# Shaping a minibinder against an Achromobacter cytoplasmic protein

Our target was a cytoplasmic protein from Achromobacter, or possibly one domain of it: MLKHRIVIHRHGELLGHFDANARMTRQAVMEIQGLFKAADGFRCELWVEAGERRILESGPDGIRVLGSDTLFTPVATG

We began with this 74-residue minibinder: QAVSIRLIPREDARRLIRVLARRAEAAGLDPRIYPVKPPDGGEPFYFAVYVEDGEDEEEVIRMAIKEILEELLQ

Predicted starting complex, target first:
Amino acid sequence: MLKHRIVIHRHGELLGHFDANARMTRQAVMEIQGLFKAADGFRCELWVEAGERRILESGPDGIRVLGSDTLFTPVATG
Amino acid sequence: QAVSIRLIPREDARRLIRVLARRAEAAGLDPRIYPVKPPDGGEPFYFAVYVEDGEDEEEVIRMAIKEILEELLQ
Repeated sequence: MLKHRIVIHRHGELLGHFDANARMTRQAVMEIQGLFKAADGFRCELWVEAGERRILESGPDGIRVLGSDTLFTPVATG
Repeated sequence: QAVSIRLIPREDARRLIRVLARRAEAAGLDPRIYPVKPPDGGEPFYFAVYVEDGEDEEEVIRMAIKEILEELLQ
């Protein structure tokens, strides 16, 4: 299952991201998004996995993978 | 297995993360917090929630998010 991300703003400023794992359904992620209420100043966007970027380091022992970064795209409202 | 929340560095966000890490430690959990510095020199910070085997992952994550919100909204 594709991973989802909630982009969280508060009072018009970017606060952070909630990165759900691949086992969480979109519905479960949307339920978590609902905990960030507009009355408390939150505004959230739902994003879905669109690819992967790997972070590499070249060293004396060759190339080593430092990590990876999941690429996300906004979920169309509908 | 972990779910992470990436917070943009701000004093209230940093205080919140420290409080949550201390609570997890007091409860005997090992929260894995990996500060990652982006190439552009910004100061991102994220907090990972540790879920133990046999736990209801969705419930644990929901409760952790509620606790983060309670601290943030104080």

Let's look at the site. The target offered a strand from L14 to A20, a loop carrying N21, R23 and M24, and a hydrophobic patch formed by F18, I32, L35, F36 and F42.

Nothing was measured in a lab: every structure and outcome was computed. In each round, a script mutated the current lead, our best binder so far. The starting design could not be placed reliably on the target.

## 1. Position 5

I5->F, in the binder's first strand, ranked about the same as the start and was set aside. Neither version had a dependable pose, so we had no contacts to interpret.

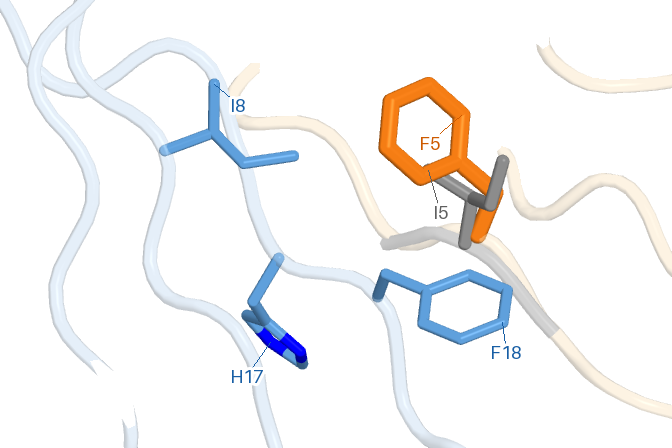
I5->F near target I8, H17 and F18, with the old side chain gray, the new one orange and target residues blue. The close-ups each come from a single predicted structure, whose polar contacts are dashed; the description keeps to bonds found in a majority of the models.

## 2. Position 69

L69->V, in the second helix, ranked far higher and became the current lead. The binder now had a defined pose, with V69 against target F36 and F42. Valine is one carbon smaller than leucine, and presumably let the helix settle against those rings.

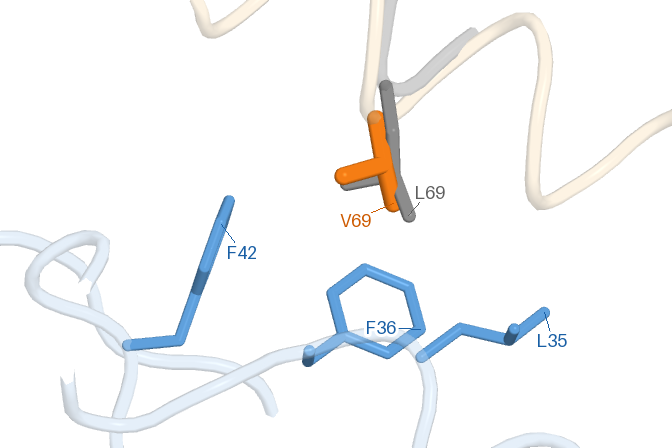
L69->V beside target L35, F36 and F42.

## 3. Positions 2, 3, 5 and 62

Together, A2->Q, V3->S, I5->F and R62->H ranked higher, and all were kept. Position 2 still only grazed target N21. S3 retained valine's contact with target F18 and added hydrogen bonds to N21. Where isoleucine had scarcely reached, F5 lay against target I8, H17, F18 and F36.

On the second helix, H62 replaced a glancing contact with packing against target E31 and L35, while binder E58 gained hydrogen bonds to target T25. We couldn't credit any one mutation.

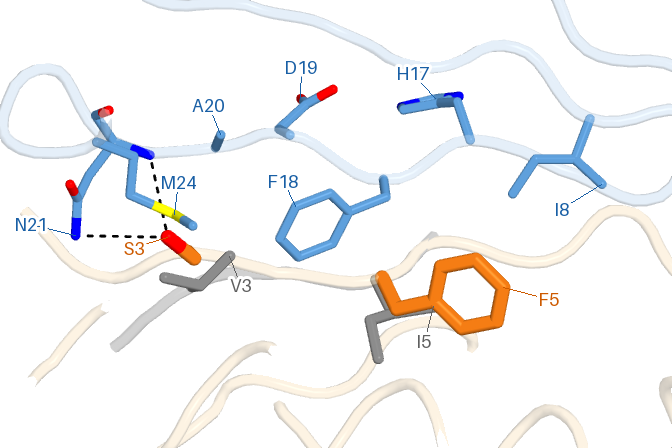
V3->S and I5->F near target I8, H17, F18 and N21.

## 4. Positions 12 and 13

D12->V with A13->L ranked far lower than the current lead. Both residues, at the entrance to the first helix, lost faint contacts around target L15, and binder E58 lost a hydrogen bond to target T25. Such small changes hardly explained the drop.

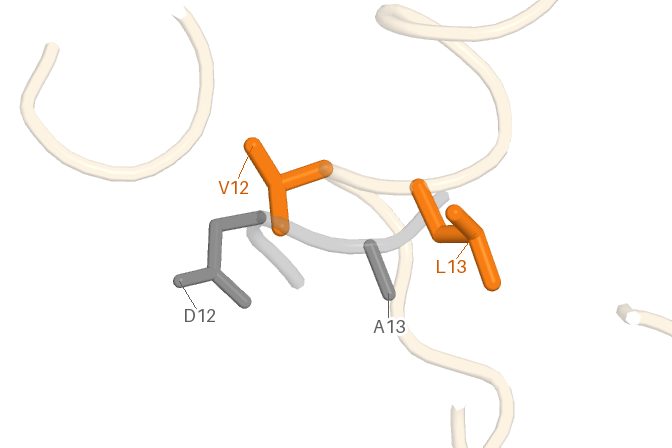
D12->V and A13->L, with no target residue close enough to be drawn.

## 5. Positions 7 and 66

With L7->M and K66->V, the design ranked far lower. Position 7 still rested on target L15, and position 66 on target L35. However, binder E58 lost its bonds to target T25, and binder H62 left target E31, suggesting that the helix had shifted.

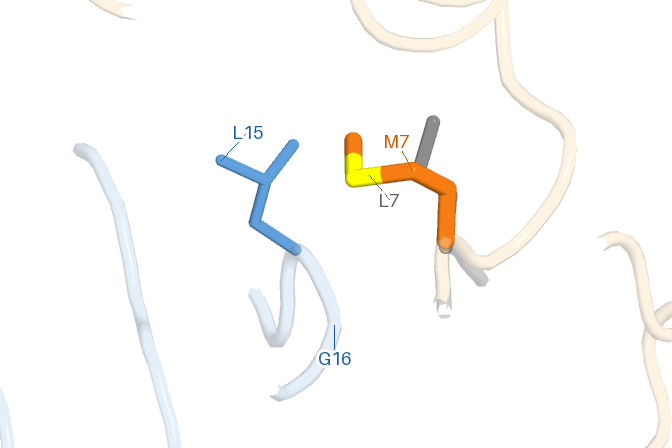
L7->M beside target L15 and G16.

## 6. Positions 5, 6, 10 and 65

F5->E, R6->M, R10->W and I65->V ranked lower. V65 kept isoleucine's hydrophobic partners, but W10 lost arginine's salt bridge to target E13, and F5's packing vanished.

Now notice the backbone. Target D19 paired with binder position 5 instead of 4, and target H17 with 7 instead of 6, while M6 met target F36. The strand had apparently slipped by one residue, perhaps to keep glutamate out of the hydrophobic patch.

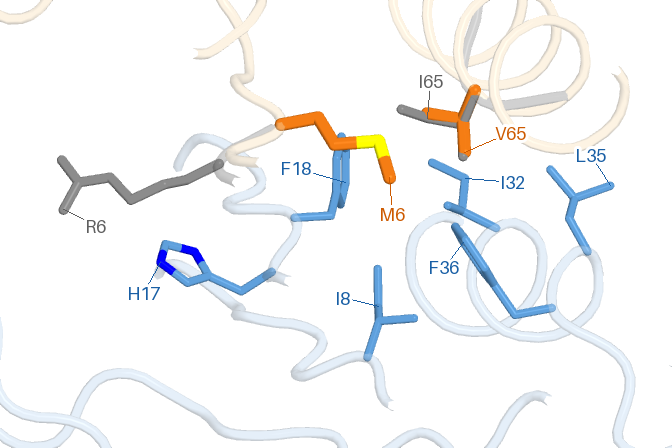
I65->V and R6->M among target H17, F18, I32, L35 and F36.

## 7. Positions 3, 5, 10 and 58

The combination of S3->N, F5->L, R10->E and E58->D ranked far lower. N3 kept only the hydrogen bond to target N21's backbone, and L5 reached only target F18. E10 lost target E13 and L15, and D58 lost target T25. New packing elsewhere evidently did not compensate, though no single cause stood out.

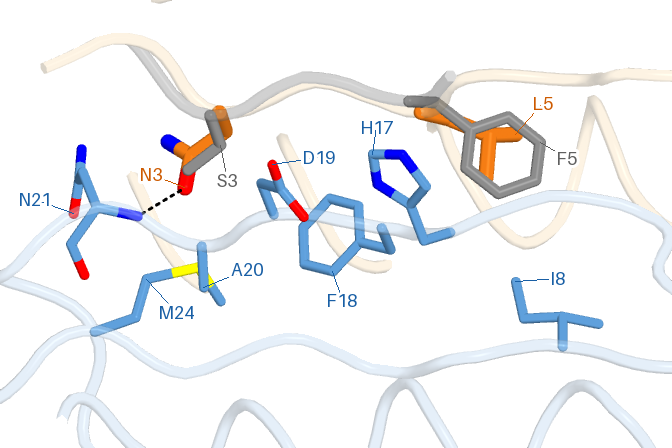
S3->N and F5->L near target H17, F18 and N21.

## 8. Positions 4, 6, 8 and 58

Next came S4->L, R6->S, I8->W and E58->S, which ranked lower. Backbone bonds to target D19, H17 and L15 survived. But W8 no longer packed against target L15, and S58 lost target T25 and merely brushed A28. Thinner side-chain contact may have been the cost.

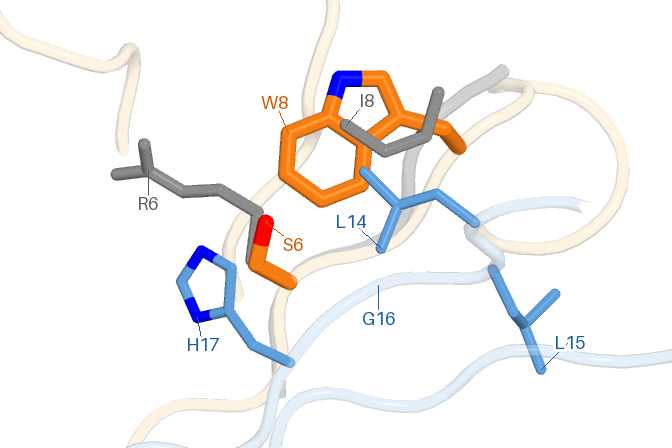
I8->W and R6->S along target L14 to H17.

## 9. Positions 10, 12, 57 and 58

R10->L, D12->S, E57->D and E58->R ranked far lower, leaving no reliable pose. In the current lead, binder R10 and E57 formed salt bridges with target E13 and R23, respectively. Leucine could not make the first, and arginine at 58 may have repelled target R23.

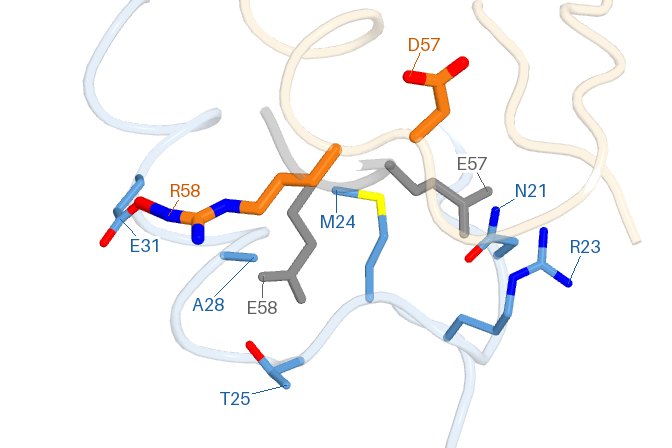
E58->R and E57->D near target N21, R23 and T25.

## 10. Positions 3, 10, 12 and 72

A design carrying S3->D, R10->K, D12->E and L72->V ranked far lower and could not be placed with confidence. Binder S3 had touched target F18, and binder L72 target F42. A charge beside one ring, or a shorter reach toward the other, could have been responsible.

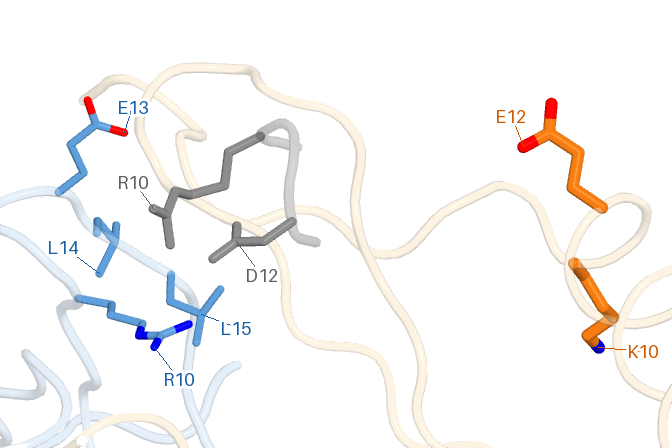
R10->K and D12->E overlaid on the earlier pose, near the target's R10, E13 and L15.

## 11. Position 4

On its own, S4->N ranked far lower, and the pose became uncertain. Serine had bonded to target D19 only through its backbone, so the contacts didn't explain this. Asparagine's weak preference for strands was one possibility.

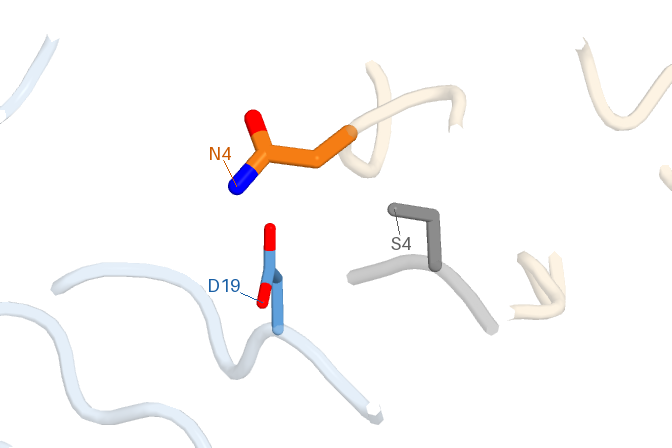
S4->N overlaid on the earlier pose, opposite target D19.

## 12. Position 69

V69->Q ranked far lower, with no trustworthy pose. Valine had sat against target F36, where a longer, polar glutamine would probably lack room and hydrogen-bond partners. Taken with the original leucine, this suggested a place for something both compact and hydrophobic.

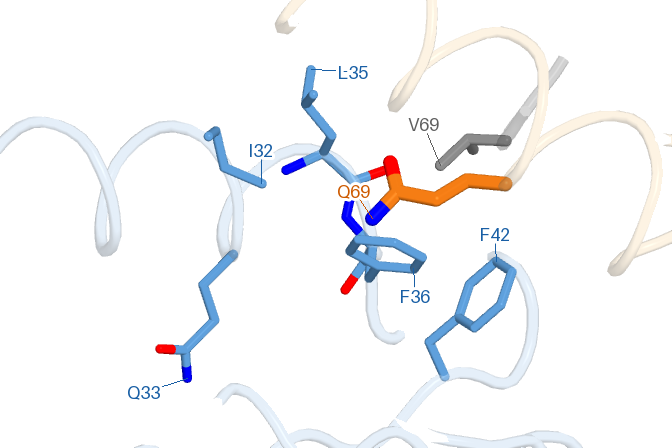
V69->Q overlaid on the earlier pose, near target L35, F36 and F42.

## 13. Positions 7, 57, 61 and 72

L7->M, E57->V, I61->N and L72->F together ranked far lower, and the binder's placement was unresolved. Binder I61 had nestled against target F18 and M24, so a polar asparagine there was a plausible culprit. The other mutations, though, also altered residues touching target L15, R23 and F42.

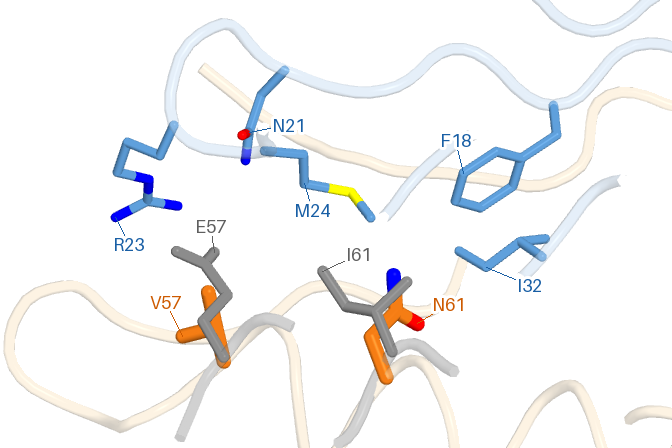
I61->N and E57->V near target F18, R23 and M24.

## 14. Positions 8 and 47

I8->R with F47->Y ranked higher and gave us a new lead. R8 preserved the packing against target L14 and L15, plausibly through its long aliphatic stem, and the backbone bond to L15. Position 47, in the third strand, had no steady target contact before or after.

Elsewhere, binder Y46 reached target H17, and binder D53 packed against target R23. The salt bridge to target E13 and the bonds to target T25 disappeared, so they were apparently dispensable. The contacts did not reveal which mutation helped.

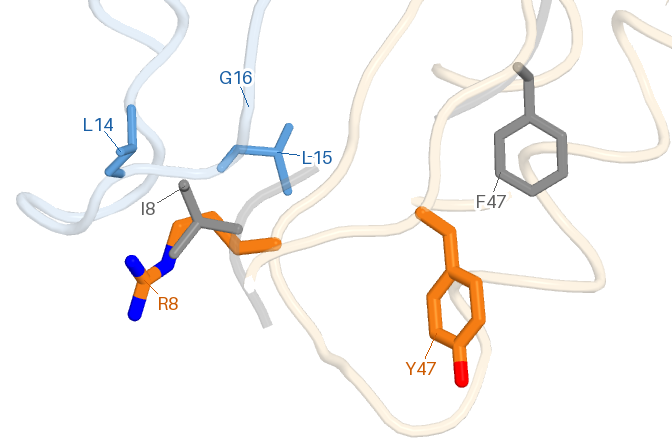
I8->R and F47->Y, with target L14, L15 and G16.

## 15. Positions 7, 53, 57 and 61

Against that lead, L7->M, D53->N, E57->L and I61->V ranked lower. M7 and V61 kept their partners, target L15 and F18, although binder I65 lost F18. Neutral N53 gave up the salt bridge to target R23, and L57 the hydrogen bond to target N21. Removing both acids near that arginine may have hurt.

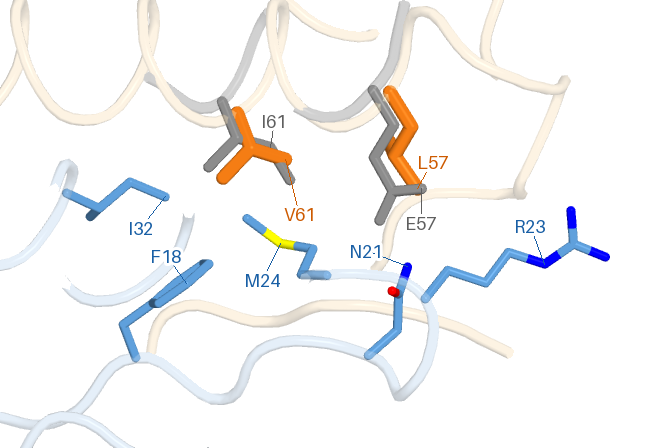
I61->V and E57->L near target F18, N21 and R23.

## 16. Positions 62 and 72

Pairing H62->Y with L72->K sent the design far lower in rank. Tyrosine extended the packing from target L35 to E31 and I32. Lysine, however, abandoned target F42 and sat near the target's R10. Trading hydrophobic contact for charge repulsion may have outweighed any gain.

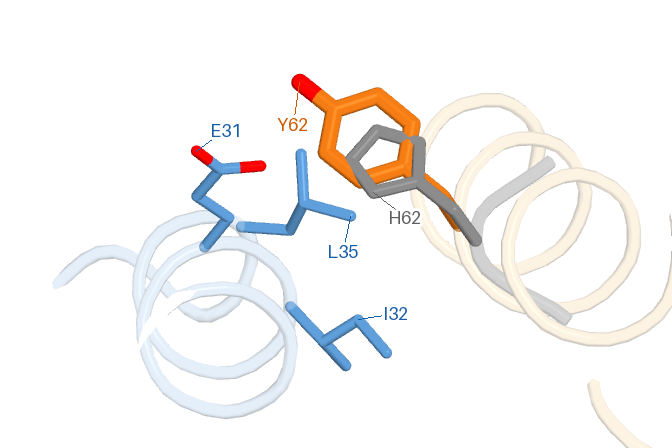
H62->Y beside target E31, I32 and L35.

## 17. Positions 7 and 57

L7->F and E57->K ranked far lower. F7 only skimmed target L15, where leucine had packed. K57 lost the bond to target N21, and binder D53 parted from target R23. As in round 9, positive charge near that arginine was a suspect.

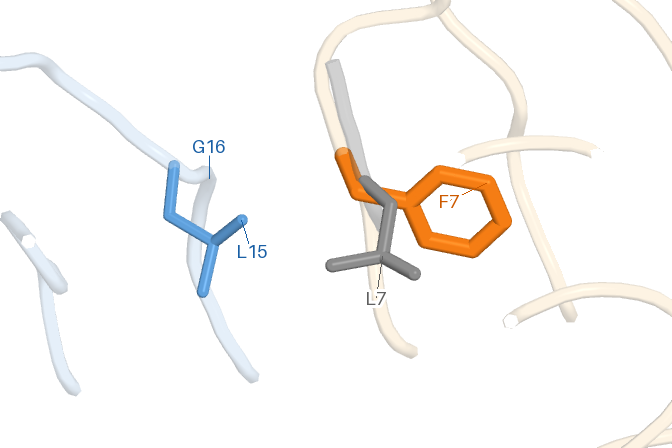
L7->F beside target L15 and G16.

## 18. Positions 1, 56, 57 and 58

Q1->P, D56->G, E57->A and E58->D ranked higher and were carried forward. P1 and A57 gave up hydrogen bonds to target A22 and N21, respectively, and loop position 56 stayed off the interface. Binder E58 had lain near the like-charged target E31, whereas D58 formed a salt bridge with target R23 and still touched M24. That exchange may have helped, but the same mutation was in round 7's lower-ranked set, so its companions mattered.

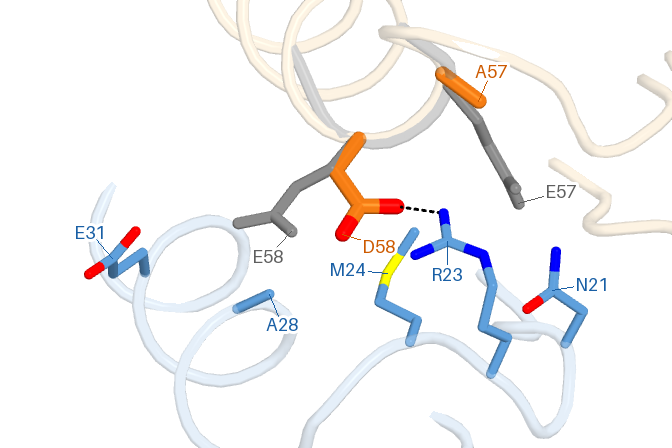
E58->D and E57->A near target R23, M24 and E31.

## What this target wanted

Round 18 gave the best design, which ranked far higher than the start and had a confidently predicted interface: PQSSFRLRPREDARRLIRVLARRAEAAGLDPRIYPVKPPDGGEPFYYAVYVEDGEGADEVIHMAIKEIVEELLQ

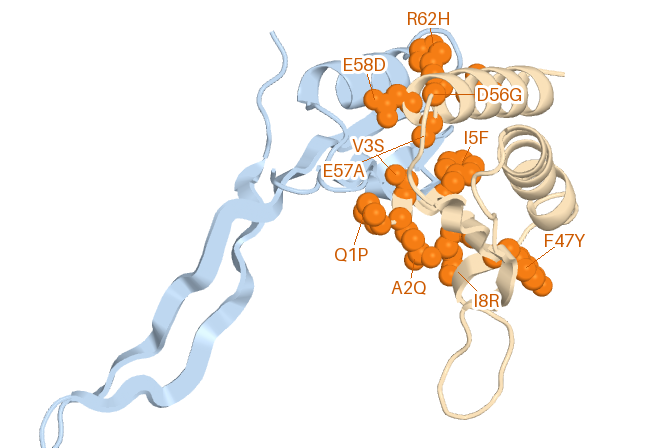
The whole final complex, with the target pale blue, the binder pale orange and side chains changed from the start as orange spheres.

So what did the predictions favor? First, backbone pairing of binder S4, R6 and R8 with target D19, H17 and L15. Alongside it went a small hydrogen-bonding S3 at target N21, an aromatic F5 on target F18, and an aliphatic L7 on target L15.

Second, they favored a hydrophobic helix face, with binder I61, I65, V69 and L72 covering target F18, I32, L35, F36 and F42, flanked by binder H62 and K66. Compact valine at 69 had the clearest support. Third, they favored acids, binder D53 and D58, around target R23.

They disfavored asparagine at binder position 4, and leucine or glutamine at 69. Less certainly, since those mutations came in groups, they argued against charge at 3, 5 or 72, a polar residue at 61, and positive charge at 57 or 58.